# Side-chain choices in a minibinder against a PhnB-like domain

The binder covered a surface of its target, a PhnB-like domain-containing protein, where strands, a short helical stretch and loops came together. The strands offered aromatic rings among serine hydroxyls, the helix presented leucine and methionine, and one loop placed a phenylalanine next to a glutamate.

Target sequence: MGKLTPYLSTEDARSQAAFYVEALGGEILSVMTHEQLMGAQHQYKDKVMHLSMVVAGGNAIFMSDSFEPFTRGPGLSLSIAYNTEDEATEAFAKLAVGGHVKYPIAQQPFGMFFGELVDQYGVTWMITAEPVVG

Starting binder sequence: SNEEDERKIEELKELVEELLRKMRAIYREVRRKVKDPERLQMANDLHLVVSHSLKEMVRYANGDDVDLFREIAKRFFERFKEKMAAIQ

Folding the sequences together gives this model.
């Protein structure tokens, strides 16, 4: 058994984490700078070396500040499946603030309530909901 | 000079590779000895975070910062050893 945790490099872990708490719910569990964790006294001492949080009902995300300006590459998406279309729609709308919608959230021809967006920090999200059983 | 900077960056890369090897060995020993799941998680997180920081130093090193990164890397390794000993 293991736990999978996304580990995000970013330019501003505090701001990004606060954004995700607002968009998805959850909490920031810890924030440790280079100074706090390793005793650093150099110019990077206030950068976040490790941030941990939980979102969307207890899913962990880790983050760290990069030493230099950061551009996120393509090719990785994070997916959240909600129990209801209303929850999925609300999360999608909040994550999309300042970002770019690739596929508006809706019931799709392939049988899934689905949307896809790139958020303001360059993270791609796929948001889905459970189909209505009936 | 550009040649001197390139030499320093290569030396930093070699240092970090050595430190990463030593850190893996220390981490393996901690995993073998420690039974408490919470302390194992602390060790895993420390190993992950410090290793990531060292790799980022090499990735972004240039002539203006290579001497600083070399000193940070050495201090991070010493601190890593201290923290792993406390977990163990």

The 88-residue minibinder met this surface with its second and third helices and the loop between them. All structures and judgments of binding here came from computation, and none from experiment. Each mutant was built from the best design up to that point, called the reference, and compared with it.

## 1. His52Leu

His52, in the binder's second helix, lay against target Tyr7 and hydrogen-bonded to target Ser9 and Ser64. With leucine in its place, the mutant was a poorer predicted binder. It could not be placed reliably on the target, but a plausible cause was that leucine cannot form hydrogen bonds with the hydroxyl groups of these strands.

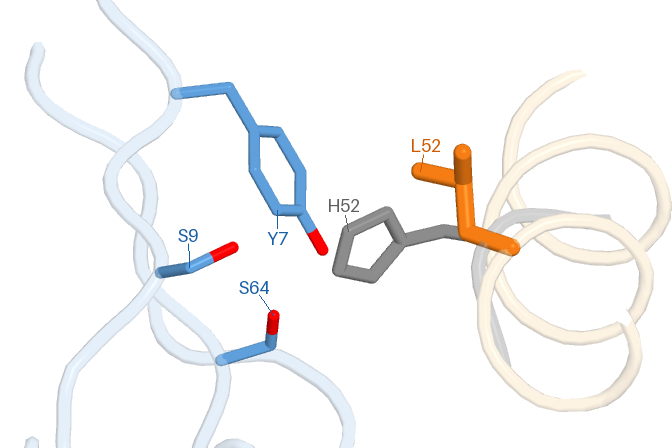
His52Leu beside target Tyr7, Ser9 and Ser64, with the old side chain in gray, the new one in orange and target residues in blue. The close-ups each come from a single predicted structure, whose polar contacts are dashed; the description keeps to bonds found in a majority of the models.

## 2. Glu56Leu + Arg79Lys

Glu56 in the binder's second helix rested on target Phe67, and Arg79 in the third on target Met38. Changing both made binding less likely, by the model. No dependable structure of the complex emerged, and neither mutation could be blamed separately.

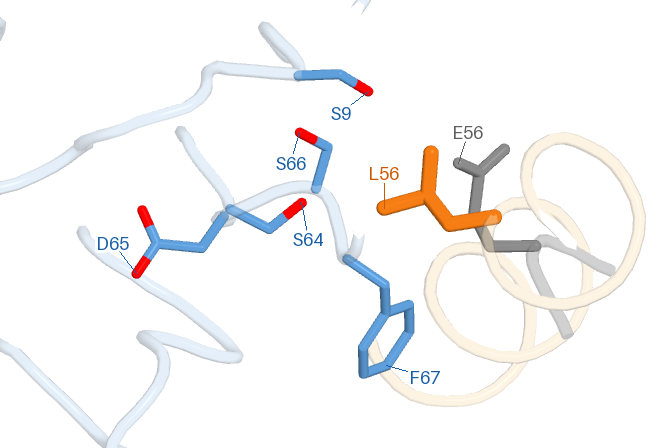
Glu56Leu with target Ser9, Ser64 and Phe67.

## 3. Tyr60Lys

Lysine replaced binder Tyr60, which touched target Glu68 from the end of the second helix. The result was a poorer predicted binder, and its position on the target was uncertain. A positive charge near a glutamate might seem attractive, but an exposed, flexible lysine may gain little from such a pairing.

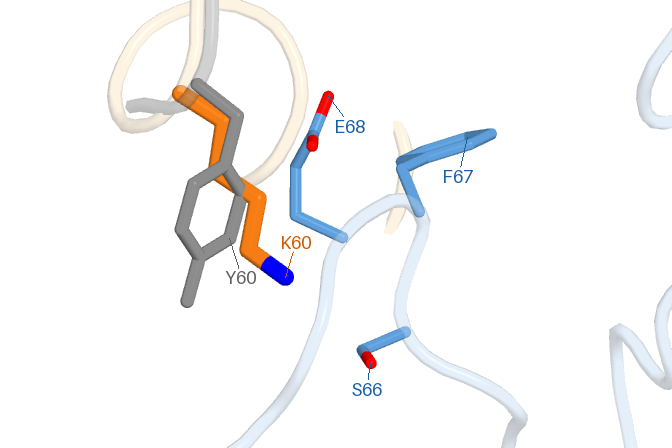
Tyr60Lys near target Ser66, Phe67 and Glu68.

## 4. Glu56Tyr

Binder Glu56, the neighbor of target Phe67, was now changed alone. By the model, the tyrosine mutant was less likely to bind. Although aromatic rings can stack, no reliable arrangement was found, and the bulkier side chain may have lacked room.

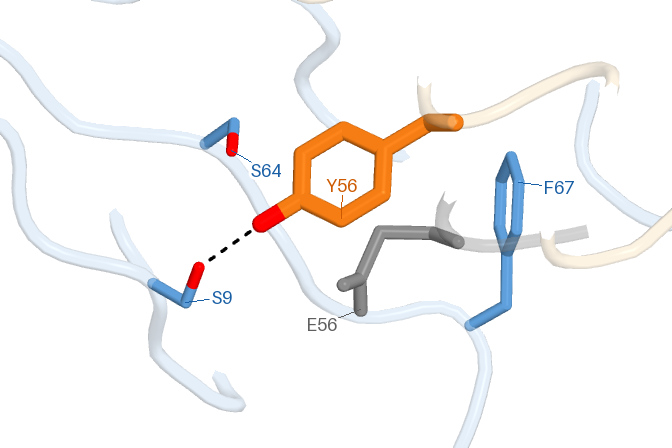
Glu56Tyr alongside target Ser9, Ser64 and Phe67.

## 5. Tyr60Asn + Phe76Trp

Binder Tyr60 contacted target Glu68, while Phe76 in the third helix sat among target His34, Met38 and Met49. The double mutant came out a poorer predicted binder, with no trustworthy placement. Tryptophan may have been too large for the pocket, but its effect could not be separated from that of the asparagine.

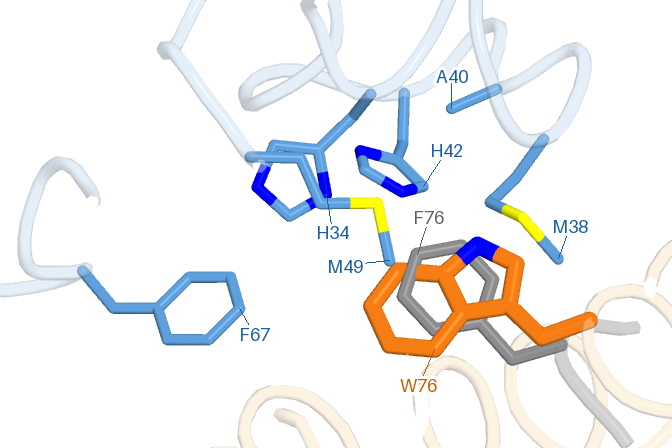
Phe76Trp amid target His34, Met38, His42 and Met49.

## 6. Leu46Arg

Leu46, in the binder's second helix, only grazed target Met38. Arginine there lowered the modelled likelihood of binding and left the geometry of the complex unresolved. A charged group was perhaps unwelcome near the nonpolar Leu37 and Met38 of the target.

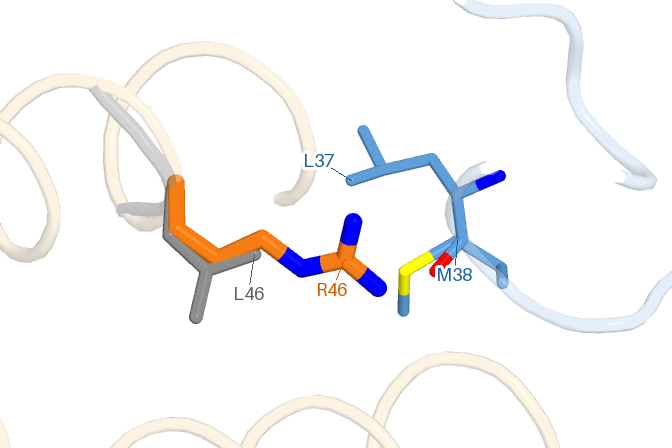
Leu46Arg, laid onto the earlier design's pose, with target Leu37 and Met38.

## 7. Leu48Phe + Glu56Trp

Both mutations enlarged side chains on the binder's second helix, where Leu48 met target Tyr7 and Phe62, and Glu56 met target Phe67. Together they gave a poorer predicted binder. Crowding was a possible cause, though without a reliable structure it could not be traced to either site.

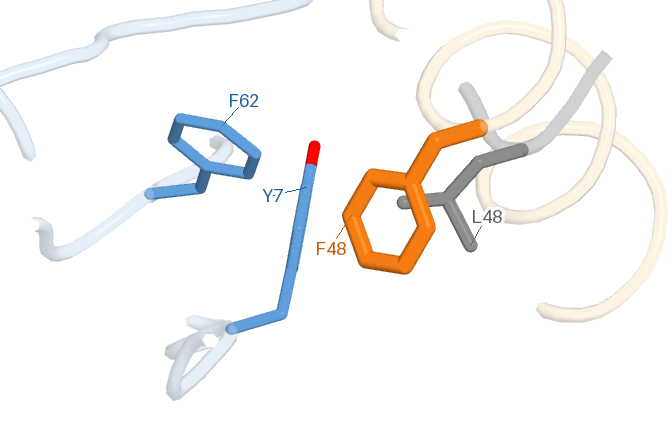
Leu48Phe with target Tyr7 and Phe62.

## 8. Met57Val + Ile72Asn

Met57 in the binder's second helix leaned on target Phe67, and Ile72 in the third on target His42. Predicted binding was about the same after both were replaced, so the starting design remained the reference.

Val57 and Asn72 kept those partners, and Asn72 added a hydrogen bond to the backbone of target Gln41. Elsewhere, binder Ser53 hydrogen-bonded to target His34, and binder Asp45 and Tyr60 reached target Phe62 and Phe67, respectively. Binder Asp65 no longer lay near the like charge of target Glu68. However, binder His52 lost its bond to target Ser64, and binder Leu68 left target Gln43. Gains and losses apparently cancelled.

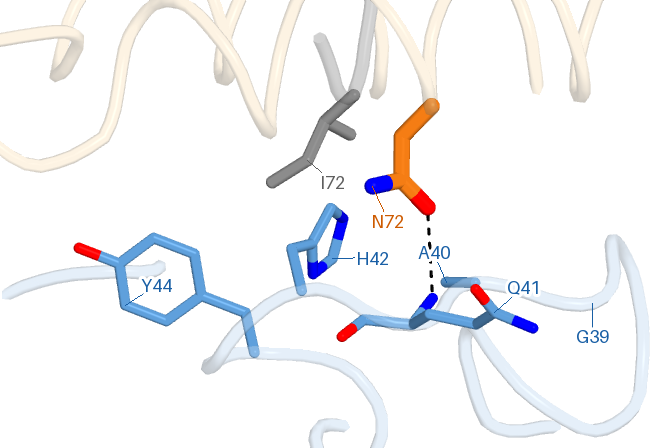
Ile72Asn near target Gln41, His42 and Tyr44.

## 9. Val49Ile + Asp65Asn

Val49, in the binder's second helix, lay against target Met49 and His50. Asp65, in the binder's loop, held a negative charge close to that of target Glu68. This mutant was a far better predicted binder and became the reference.

Ile49 retained valine's contacts and, being one carbon larger, also reached target Leu37. Asn65 hydrogen-bonded to target Glu68, so a neutral amide turned a likely repulsion into an attraction. Fuller packing and charge relief could both have contributed, but neither mutation was tested alone.

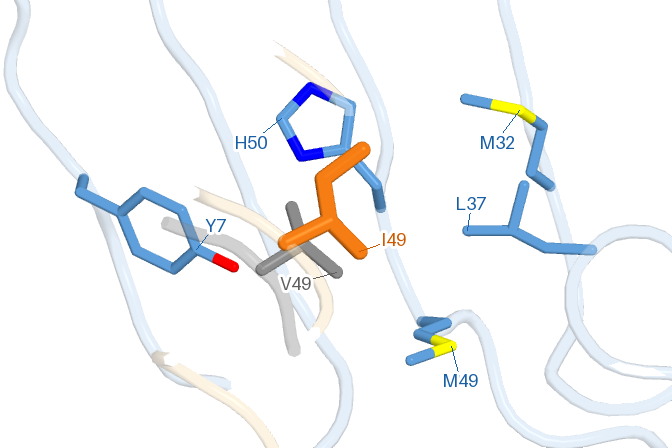
Val49Ile among target Leu37, Met49 and His50.

## 10. Ile72Met

In the new reference, binder Ile72 touched His42 and Tyr44 of a target loop. Methionine left predicted binding essentially unchanged and was not kept. It preserved these contacts and extended to target Phe67, while binder Tyr60 also gained target Phe67 and binder Leu68 gained target His42 and Tyr44. The cost of ordering a more flexible side chain may have offset the added packing.

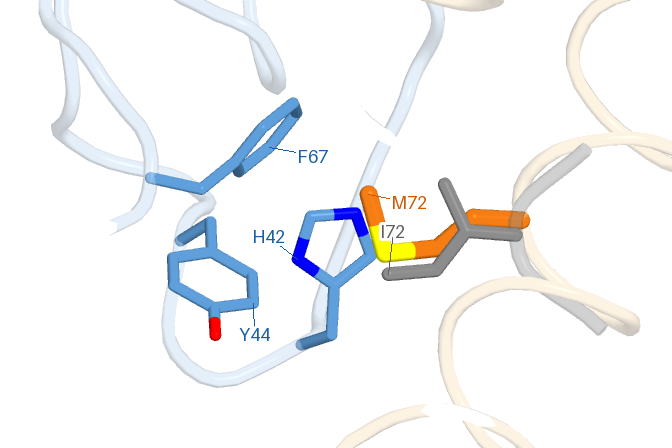
Ile72Met with target His42, Tyr44 and Phe67.

## 11. Lys83Val

Lys83, late in the binder's third helix, lay along target Leu37. Substituting valine made the design less likely to bind, by the model. Val83 had no lasting contact with the target, and binder Tyr60 lost target Ser66, although binder Leu68 gained target Tyr44. Valine was probably too short to span the gap, and its branched shape also suits helices less well.

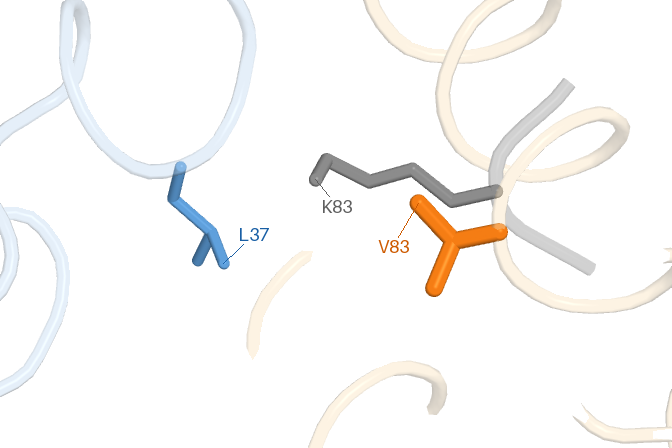
Lys83Val beside target Leu37.

## 12. Tyr60Ser

The ring of binder Tyr60 rested on target Ser66 and Glu68. Trimming it to serine produced a better predicted binder, which became the reference.

Ser60 touched only target Glu68, so the contacts did not explain the gain. Since the long lysine had fared poorly here in the starting design, a small polar residue may simply have fitted more easily against this target loop.

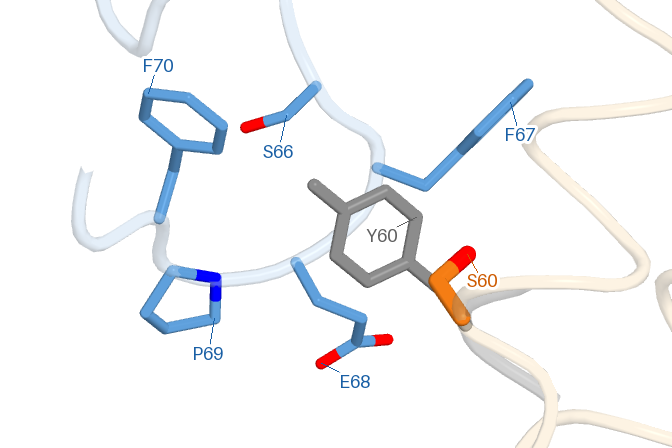
Tyr60Ser next to target Ser66, Phe67 and Glu68.

## 13. Ile49Leu

Binder Ile49, which contacted target Leu37, Met49 and His50, was exchanged for its isomer. The modelled chance of binding fell sharply. Of those target residues, Leu49 retained only His50. Valine and isoleucine both branch at the beta carbon, whereas leucine branches one carbon farther out, which suggested that the site selected for shape as well as hydrophobicity.

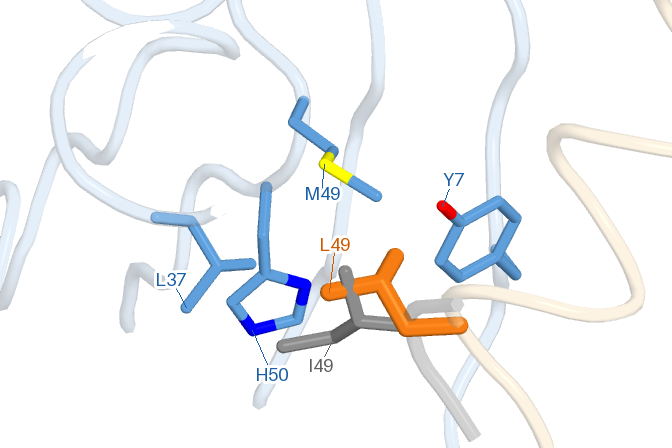
Ile49Leu with target Tyr7, Leu37, Met49 and His50.

## 14. Arg59Asn + Phe80Val

Arg59 in the binder's second helix made no persistent target contact, and Phe80 in the third merely brushed target Met38. The mutant was about as likely to bind as the reference, by the model, and was set aside. Asn59 stayed clear of the target and Val80 remained marginal, as would be expected of positions outside the core of the interface.

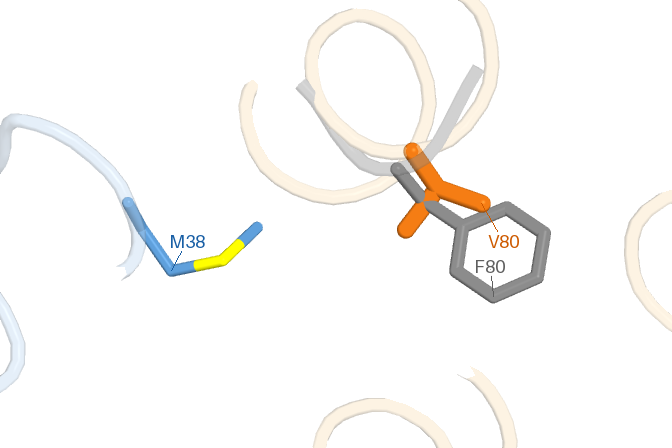
Phe80Val near target Met38.

## 15. Phe76Tyr

This mutation added a hydroxyl to binder Phe76, whose ring nestled against target His34, Met38 and Met49. A far better predicted binder resulted, and it was carried forward as the reference.

Tyr76 kept the ring's contacts, added target Ala40, and hydrogen-bonded to target His34 and His42. The pocket apparently combined a nonpolar lining with polar partners that phenylalanine could not satisfy. Tyrosine served both with little extra bulk.

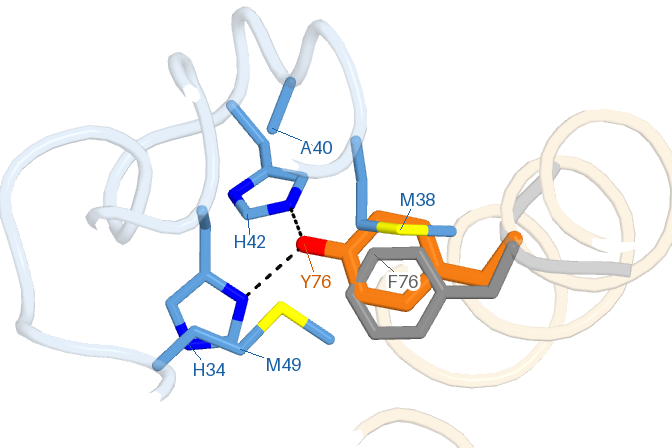
Phe76Tyr among target His34, Met38, Ala40, His42 and Met49.

## 16. His52Arg

Binder His52 now lay against target Tyr7 and hydrogen-bonded to target Ser64. Arginine made little difference to predicted binding, and histidine was retained. Arg52 gave up the serine but both touched and hydrogen-bonded to target Tyr7. Set beside the leucine of mutant 1, this suggested that the position needed a hydrogen-bonding side chain, although its partner could vary.

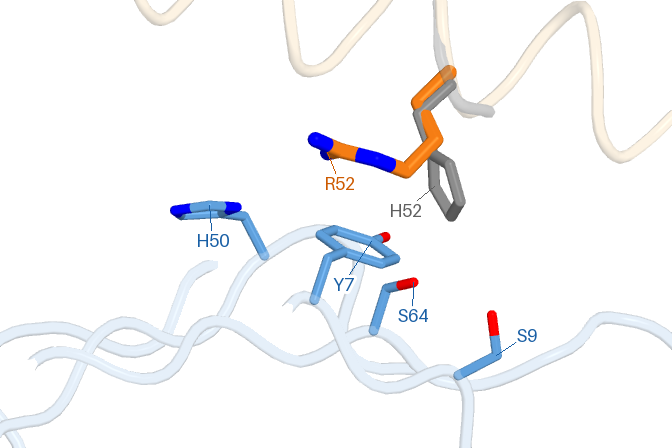
His52Arg with target Tyr7, Ser9, His50 and Ser64.

## 17. Tyr76Leu

Leucine replaced binder Tyr76, which bonded to target His34 and His42 and fitted against target Met38, Ala40 and Met49. The mutant was a poorer predicted binder. Leu76 kept only the methionines, and new contacts from binder Leu46 and Lys83 to target Met38 did not compensate. Losing the ring and its hydrogen bonds was the likely cause.

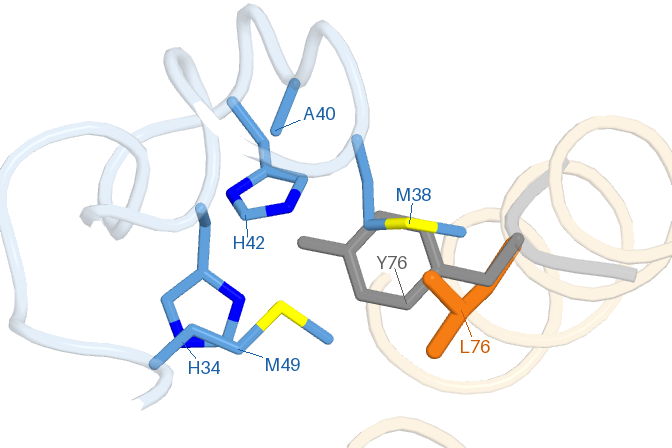
Tyr76Leu amid target His34, Met38, Ala40, His42 and Met49.

## 18. Phe69Leu

Phe69, early in the binder's third helix, contacted target Tyr44 and Phe67. With leucine there, predicted binding stayed roughly level, and the reference stood. Leu69 only skimmed target Tyr44, but binder Ser60 came into contact with target Phe67, perhaps making up for some of the lost packing.

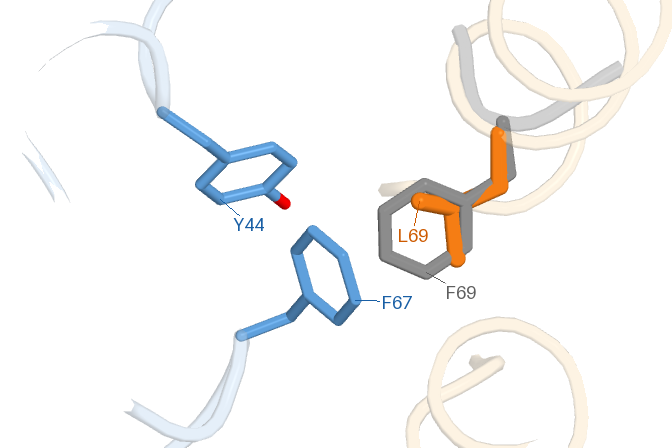
Phe69Leu beside target Tyr44 and Phe67.

## The best design and what the target favored

The best design of the series was mutant 15, which carried Val49Ile + Tyr60Ser + Asp65Asn + Phe76Tyr. It was a far better predicted binder than the starting design, and its interface was modelled with confidence.

Final binder sequence: SNEEDERKIEELKELVEELLRKMRAIYREVRRKVKDPERLQMANDLHLIVSHSLKEMVRSANGDNVDLFREIAKRYFERFKEKMAAIQ

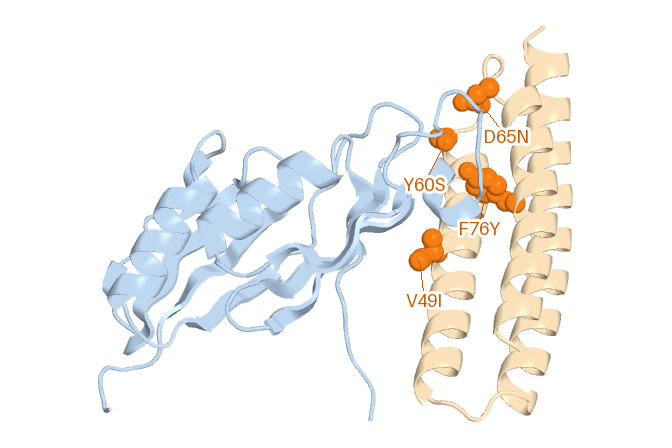
The whole final complex, with the target in pale blue, the binder in pale orange and side chains that differ from the start as orange spheres.

The predictions favored a close fit at binder positions 49 and 76. Position 49 did best with beta-branched isoleucine against target Leu37, Met49 and His50. Position 76 did best with tyrosine, its ring on the target's methionines and its hydroxyl within reach of target His34 and His42. Near target Glu68, they favored a small serine at binder position 60 and a neutral asparagine at 65, although the asparagine was only introduced together with Ile49.

The predictions also supported keeping a hydrogen-bonding residue at binder position 52 and a long side chain such as lysine at 83. Binder Leu48, Val50, Glu56, Met57, Leu68 and Arg79 supplied further packing, while positions 69 and 72 and the peripheral 59 and 80 tolerated the replacements tried.

The choices to avoid in the binder, by the model, were leucine at 49, 52 or 76, arginine at 46, tyrosine at 56, lysine at 60 and valine at 83. Phenylalanine at 48 and tryptophan at 56 or 76 were also suspect, though they appeared only in double mutants.